A tyrosine sits on a beta strand of our target, a DUF35 domain-containing protein from Myxococcia. Its broad aromatic ring offers a resting place for nonpolar side chains, next to a stretch of backbone that can hydrogen-bond with another strand.

The target sequence: MPANPLDTFTNQAVKVFGNEASREYQRRLKDDRTLCGTHCGSCGRTAFPPRDFCPDCFSGDCSWVAIGDGATLYAFTTQHRGLRFTAPDVIGVVNVPDVGLIVTPLSGRLDELEIGQAMKPEVVDINEKLSTHRFIPA

The starting design, a 68-residue minibinder: GKEEVELDVIFKSNIEDDLETIKEIGKLIAEELLNEYGKYVKVRFESEIIGKDDKTITVRYKFEFYER

In silico complex, binder last:
């Protein structure tokens, strides 16, 4: 039997960065303290996560650029079951100019978050070798 | 094998009729969760609007993660 309209959103997704893009992303976070995407020289799209090719036009003419300037809070989680979030953080969605919507850990008090507020990237060290990103109120 | 995760996500109320964006956000969240859960390789999800007020709506996403 057909599911109601919302039930038809069943999606099977598997995402793995390429080794080269993954290493460069990590190097830029760790060494340059910079959250990057990749800008396509052919069509102008800036992609996140960063990729060796443009996801829209498949050009290999991609360059690494800093992203996150002008970000605003689009949505955030208020409750969860059966998941270990990256504590103490909240999963949210930010709208990043030129990139679009990014799902990301957020830092900040849940009761002080307001949809539409300015956000900025933050680089967080996991250990001496690895860093990650999140977004925080600007 | 299988793990179930449920998230309630708050949006501005104007997203109520934008099912495509609700679905895309669900997919993006699923991808982030797969990165967090290293042993799972596949996810399936559903979404449902569970509440609203003048300014916001809340969408409940239910994810099922699978090992392969």
């Amino acid at each position: 039997m057909p599911a109601n309209p919302l039930d038809t959103f069943t999606n099977q997704a598997v995402k793995v960065f390429g080794n080269e893009a993954s290493r460069e992303y990590q190097r830029r976070l760790k060494d340059d303290r910079t959250l990057c995407g990749t800008h396509c020289g052919s069509c102008g799209r800036t992609a996140f996560p960063p990729r060796d090719f443009c996801p829209d036009c498949f050009s290999g003419d991609c360059s690494w650029v800093a992203i996150g300037d002008g970000a605003t809070l689009y949505a955030f989680t208020t409750q969860h079951r059966g998941l270990r979030f990256t504590a103490p953080d909240v999963i949210g969605v930010v709208n990043v100019p030129d990139v679009g919507l990014i799902v990301t850990p957020l830092s900040g008090r849940l009761d002080e978050l307001e949809i539409g507020q300015a956000m900025k990237p933050e680089v967080v060290d996991i250990n001496e070798k690895l860093s990650t990103h999140r977004f925080i109120p600007a | 094998g299988k793990e179930e995760v449920e998230l309630d996500v708050i949006f501005k109320s104007n997203i109520e009729d934008d099912l495509e964006t609700i679905k895309e956000i669900g997919k993006l969240i699923a991808e982030e969760l797969l990165n967090e859960y290293g042993k799972y390789v596949k996810v399936r999800f559903e979404s449902e609007i569970i509440g609203k007020d003048d300014k916001t709506i809340t969408v409940r996403y239910k994810f099922e993660f699978y090992e392969r």

All structures and binding effects here are a prediction model's presumably sensible guesses, and none has been measured.

At the start, the binder's first strand pairs with the target's backbone between Phe76 and Arg81. Its helix covers target Tyr74, Leu101 and Val103, and its second strand meets the target's N-terminal segment around Thr10. Each design adds substitutions to the parent sequence, meaning the best one so far.

## Design 1: I15L and L33V

In the I15L/L33V variant, the binder's predicted hold on the target is much weaker. Leucine at loop position 15 still rests against target Tyr74, but the shorter valine in the helix gives up a faint contact with target Leu83 and Ile91. The binder moves, shedding contacts with target Phe9, Thr10 and Ala13. Valine suits helices less well than leucine, which may contribute, though either substitution could be responsible.

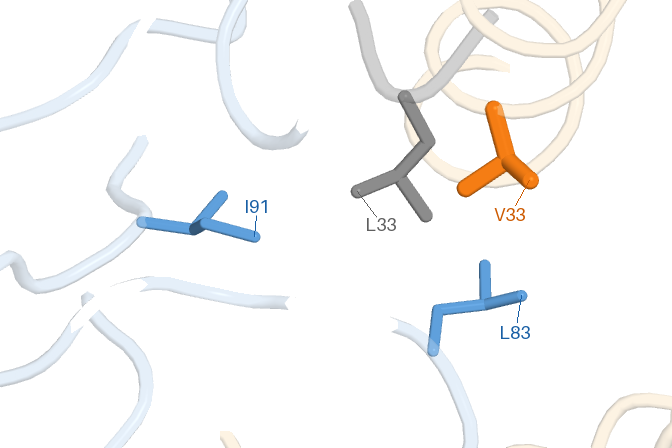
L33V beside target Leu83 and Ile91, with the old side chain in gray, the new one in orange and target residues in blue. Throughout, dashed lines are the polar contacts of just the one model drawn; only those that persist from model to model count as bonds in the text.

## Design 2: Y37N and S47H

The modelled interaction between the target and the Y37N/S47H variant is essentially unaffected. In a binder loop, Asn37 settles against target Phe85, where tyrosine only brushed Leu83. On the second strand, His47 loses serine's glancing contacts. The binder shifts and drops the same N-terminal contacts as in design 1, so their loss alone probably doesn't explain that result.

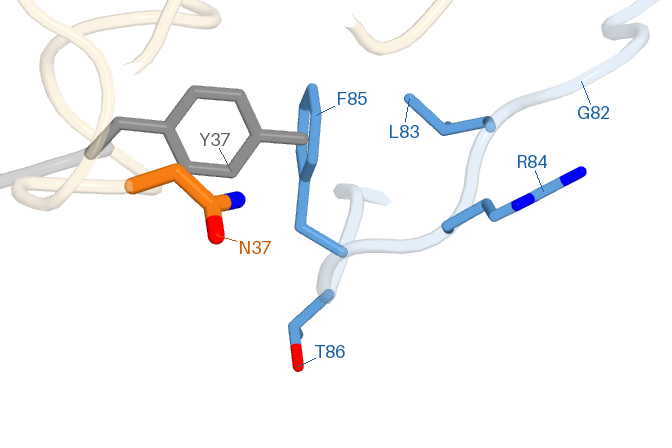
Y37N near target Leu83, Arg84 and Phe85.

## Design 3: I10G and E31K

For I10G with E31K, predicted affinity is diminished versus the parent sequence. Gly10 keeps the first strand's backbone hydrogen bond to target Phe76, but has no side chain to lay across Phe76 and Thr78. In the helix, Lys31 loses only a marginal contact with target Ala13. The missing isoleucine is the likelier cause, since glycine both removes packing and makes a strand more flexible.

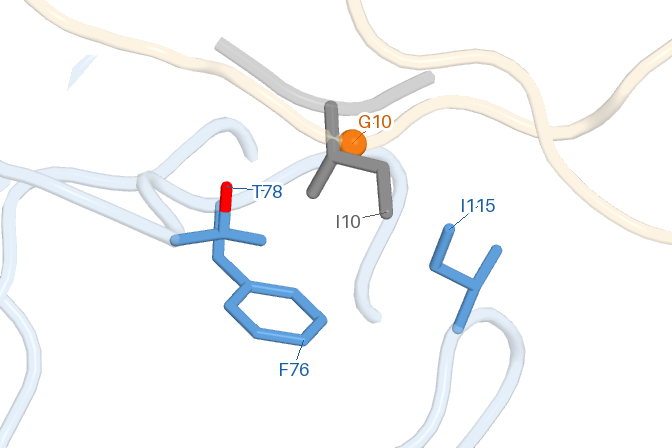
I10G with target Phe76, Thr78 and Ile115.

## Design 4: L19Y and K42S

With L19Y and K42S in place, computed binding is about the same as for the parent sequence. Helix position 19 lets go of target Phe9, and second-strand position 42 lets go of target Gln12. Again, contacts with the target's N-terminal segment look dispensable.

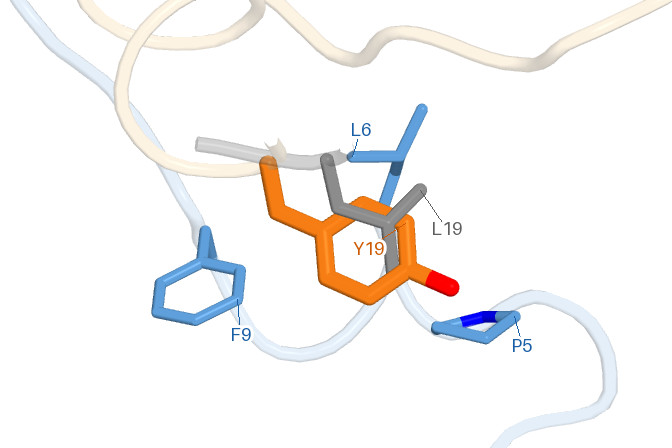
L19Y near target Pro5, Leu6 and Phe9.

## Design 5: V9Q and F11L

With the parent sequence as the baseline, V9Q plus F11L sharply lowers predicted affinity. In the parent's first strand, Val9 lies against target Phe76, and Phe11 against Tyr74 and Ala75. The variant cannot be placed reliably, so its contacts are unknown. Adding a polar group and removing an aromatic ring plausibly disrupts this nonpolar stretch, but the two effects can't be separated.

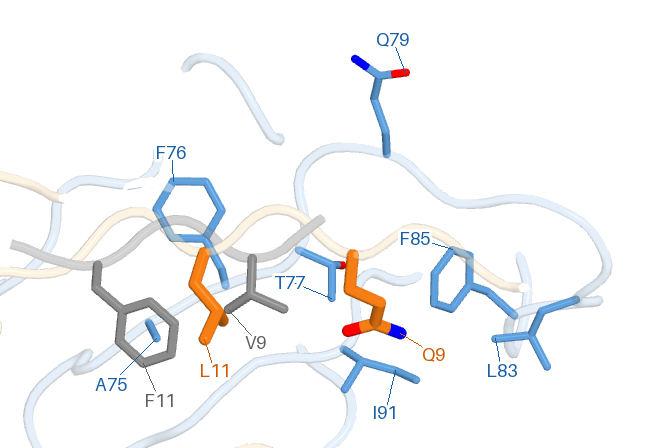
V9Q and F11L overlaid on the parent's pose, with target Ala75, Phe76 and Thr77 among the residues shown.

## Design 6: E32R and Y37H

The expected affinity of the E32R/Y37H variant, set against the parent sequence, comes out even. In the helix, Arg32 keeps glutamate's contact with target Val103 and adds Phe85 and Pro105. Binder His37 leans on target Leu83 and hydrogen-bonds to the backbone of Arg84. Meanwhile, binder Glu6 and Val9 lose packing, which may offset the gains.

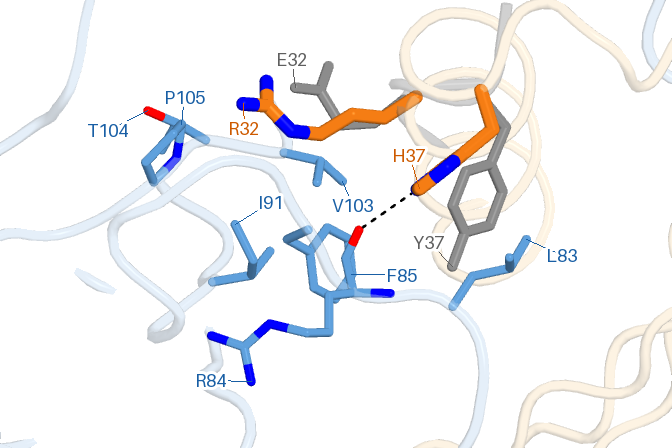
Y37H and E32R among target Leu83, Arg84, Phe85, Val103 and Pro105.

## Design 7: E6P and K23R

In the E6P/K23R variant, the binder's predicted grip is about unchanged. Glu6, on the first strand, makes a salt bridge and a backbone hydrogen bond with target Arg81. Proline, lacking both a charge and a backbone NH, keeps neither and only grazes His80. Helix position 23 leaves target Phe9, and binder Asp8 loses hydrogen bonds as the binder moves. The contacts don't explain why this costs so little.

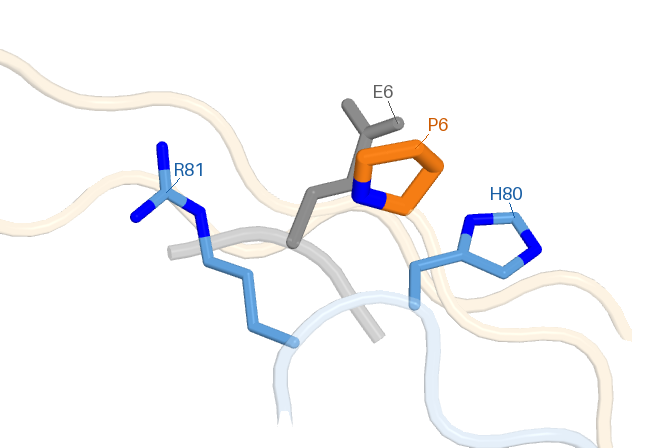
E6P next to target His80 and Arg81.

## Design 8: L19V and F45Y

The target's computed interaction with the L19V/F45Y variant is largely unaffected. Binder Val19 no longer reaches target Phe9. On the second strand, Tyr45 gives up phenylalanine's backbone hydrogen bond to target Thr10 and its packing against Asn11. The repositioned binder apparently manages without this pairing.

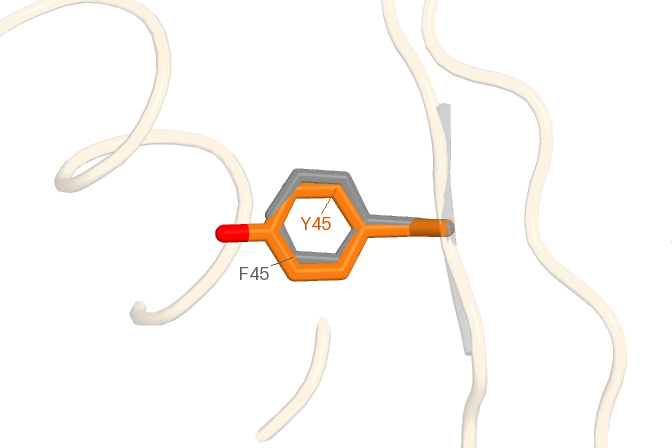
F45Y with the old binder overlaid on the new pose, and no target residue near enough to draw.

## Design 9: E6P and I25V

For E6P with I25V, predicted affinity is improved over the parent sequence. Pro6 again forfeits the bonds to target Arg81. In the helix, Ile25 presses on target Tyr74 and Leu101, while the smaller valine just skims these and Val93. The binder also changes position.

Since E6P came out even alongside K23R, it is tempting to infer that trimming position 25 lets the helix settle better. But I25V is not tested alone, and the contacts, mostly losses, don't account for the gain. This design becomes the parent sequence, carrying both substitutions forward.

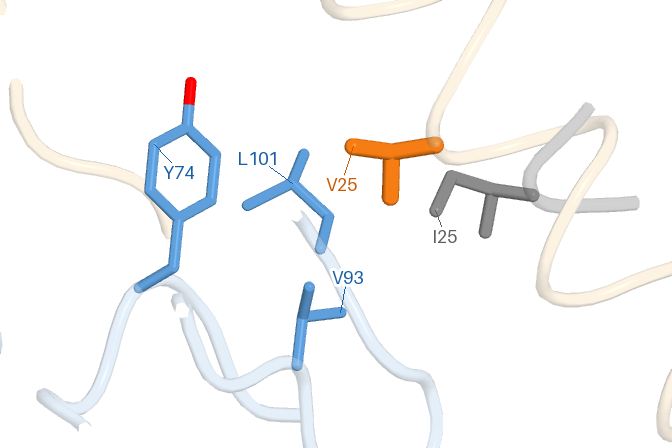
I25V facing target Tyr74, Val93 and Leu101.

## Design 10: E46L and E48D

With E46L and E48D in place, modelled binding roughly matches that of the new parent sequence. Neither second-strand glutamate has a lasting contact with the target. Leu46 now meets target Leu6, and Asp48 brushes target Pro2 and Ala3. Adding contacts to this segment seems to matter as little as removing them.

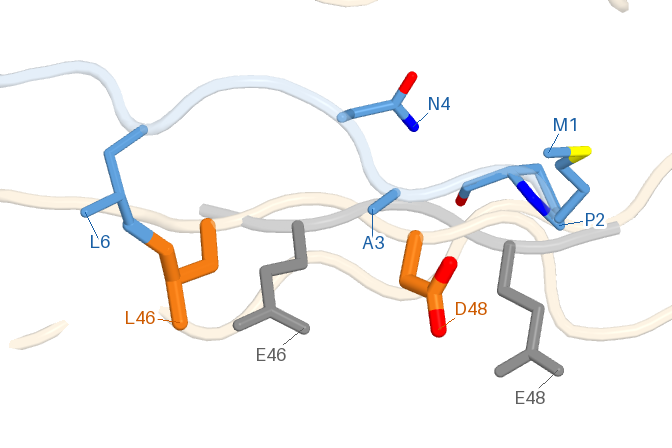
E46L and E48D near target Pro2, Ala3 and Leu6.

## Design 11: V25Q and V41F

Relative to the parent sequence, V25Q plus V41F greatly lowers expected affinity. Binder Gln25 sits more firmly against target Leu101 than valine does, but brings an amide to a nonpolar patch, where shedding water is probably costly. Second-strand position 41 has no stable target contact either way, though a bulky phenylalanine could strain the binder's own fold and contribute to its changed placement.

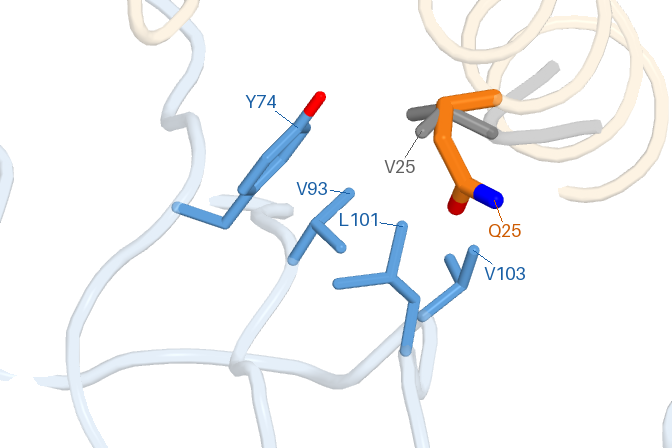
V25Q with target Tyr74, Val93, Leu101 and Val103.

## Design 12: E3D and F11H

The predicted affinity of the E3D/F11H variant comes out behind the parent sequence. Binder position 3 doesn't engage the target with either residue. His11 keeps the contact with target Ala75 but loses Tyr74, and new contacts along the first strand don't compensate. Together with design 5, this suggests that position 11 needs a large, nonpolar ring.

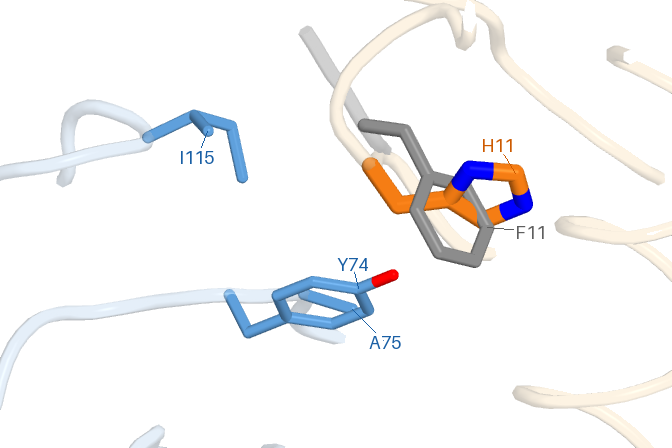
F11H beside target Tyr74, Ala75 and Ile115.

## Design 13: K12F and E48V

In the K12F/E48V variant, the binder's modelled hold is far weaker. First-strand Phe12 touches target Ile115 just as lysine does, and binder position 48 remains unengaged. The contacts leave so large a drop unexplained. Both substitutions replace charged residues with greasy ones, which may be unfavorable if they stay exposed to water.

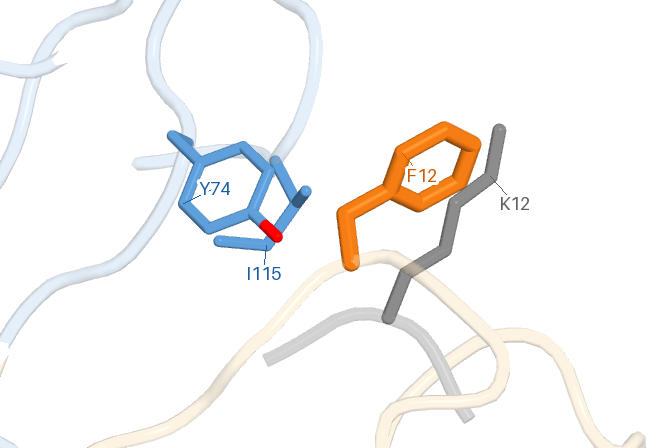
K12F near target Tyr74 and Ile115.

## Design 14: L7F and E36F

The predicted interaction between the target and the L7F/E36F variant suffers. On the first strand, Phe7 keeps leucine's contact with target Thr77 and adds Ile91. In the helix, Phe36 spreads over target Gly82, Leu83 and Arg84, where glutamate merely grazed Phe85. The binder moves, so the extra bulk may buy these contacts at the expense of overall fit.

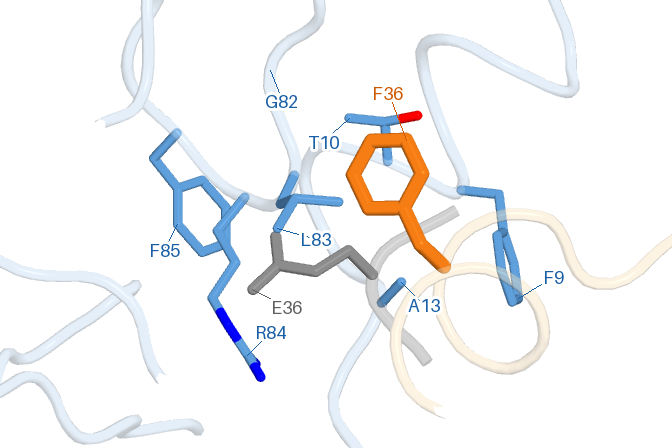
E36F by the target stretch from Gly82 to Phe85.

## Design 15: F45R and E48M

For F45R with E48M, computed affinity is reduced from that of the parent sequence. Neither second-strand position holds on to the target in this parent or in the variant. The binder still shifts, with its Leu28 sliding from target Leu101 to Val103. The cause is probably indirect, perhaps a change in the binder's internal packing.

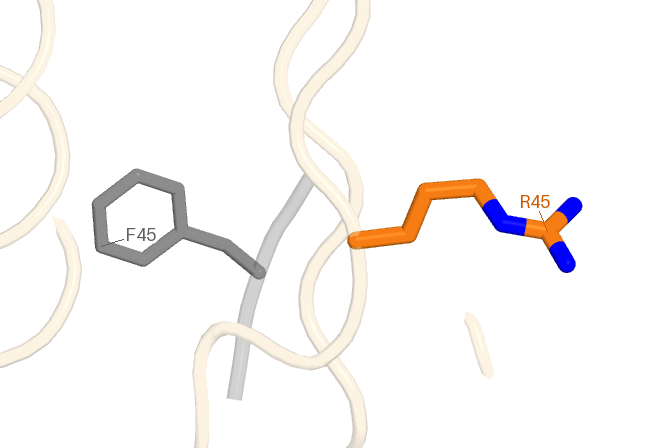
F45R with the old binder superimposed on the new pose, and no target residue within drawing range.

## Design 16: D8N and E46R

Taking the parent sequence as the baseline, D8N plus E46R keeps predicted affinity about level. Binder Asp8 hydrogen-bonds with target Thr77 and rests against Gln79, whereas Asn8 bonds with Thr78 and Gln79 in a shifted pose. These bonds involve backbone atoms, which may be why the charge seems optional. Binder Arg46, like the glutamate it replaces, finds no steady partner on the target.

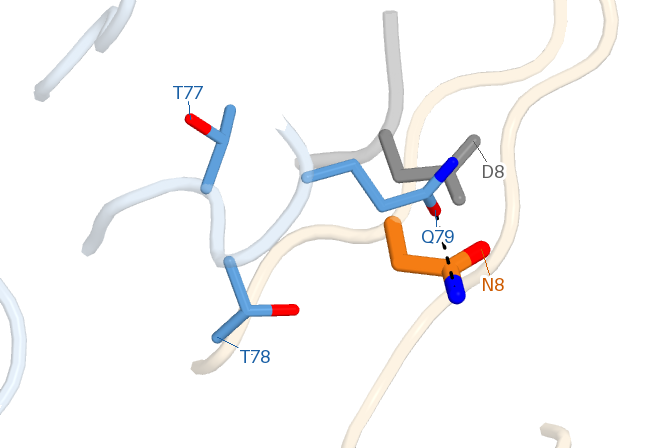
D8N alongside target Thr77, Thr78 and Gln79.

## Design 17: A30S and V41A

Set against the parent sequence, the A30S/V41A variant falls behind in expected affinity. Neither original residue has a stable target contact. Ser30 in the helix now brushes target Phe9, and Ala41 forms a backbone hydrogen bond with target Ala13. Serine favors helices less than alanine, and alanine favors strands less than valine, so a less stable binder could outweigh those additions.

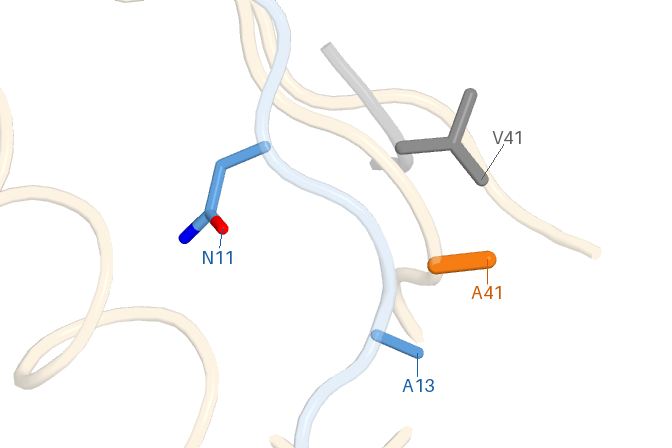
V41A near target Asn11 and Ala13.

## Design 18: T21K and E32Y

The predicted affinity of the T21K/E32Y variant comes out ahead of the parent sequence. Both positions lie in the helix. Lys21 retains threonine's contact with target Tyr74, while Tyr32 covers target Ile91 and Pro105 as well as glutamate's partner, Val103. The binder adjusts, bringing its Ile15 against target Tyr74.

An aromatic ring plausibly suits this nonpolar patch better than a charged glutamate or the arginine of design 6, although T21K may share the credit. Both substitutions are kept.

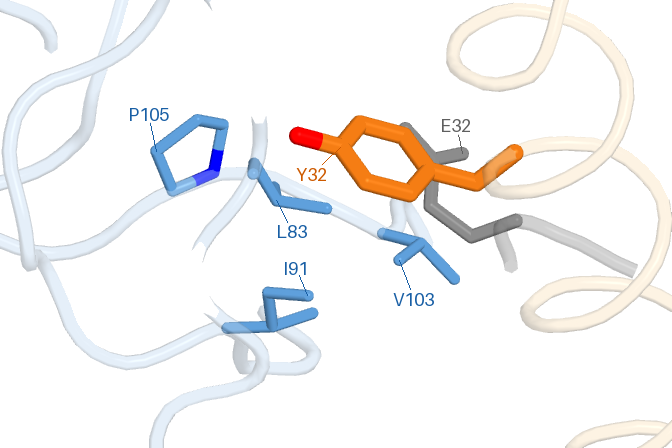
E32Y with target Leu83, Ile91, Val103 and Pro105.

## What this target wants

Design 18 is the best overall, combining E6P, T21K, I25V and E32Y. Its predicted binding is far better than the starting design's, and its interface is modelled with confidence.

The final sequence: GKEEVPLDVIFKSNIEDDLEKIKEVGKLIAEYLLNEYGKYVKVRFESEIIGKDDKTITVRYKFEFYER

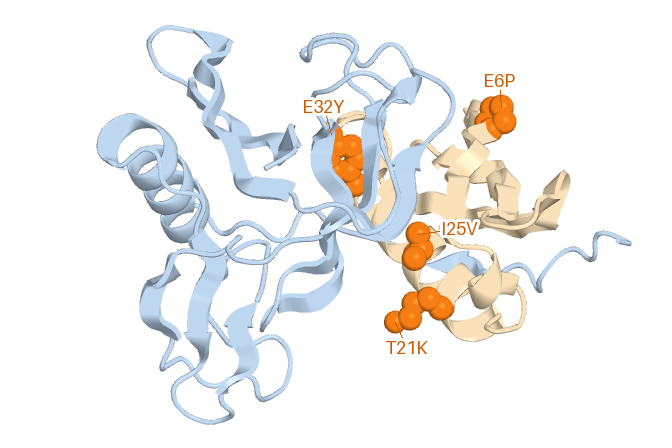
The whole final complex, with the target in pale blue, the binder in pale orange and side chains that differ from the start as orange spheres.

The predictions favor a binder strand that pairs with target Thr78 and Phe76 through the backbone at positions 8 and 10. Position 8 accepts aspartate or asparagine. Around it, nonpolar side chains appear to carry the interface: binder Leu7 on target Thr77, Ile10 across Phe76 and Thr78, and the ring of Phe11 on Tyr74 and Ala75. Binder Ile15 and Lys21 also meet target Tyr74, while Lys12 lies against target Ile115.

In the helix, they favor a small nonpolar residue at position 25, aliphatic Leu28 and Ile29 on target Leu101 and Val103, and an aromatic at 32 spanning target Ile91, Val103 and Pro105. The salt bridge to target Arg81 and the contacts with the target's N-terminal segment look optional.

Because the substitutions come in pairs, the warnings are inferences. The predictions lean against glycine at binder position 10, polar residues at 9, 11 or 25, and bulky rings at 7, 12 or 36. They also suggest care at positions such as 41 and 45, which may support the binder's own fold.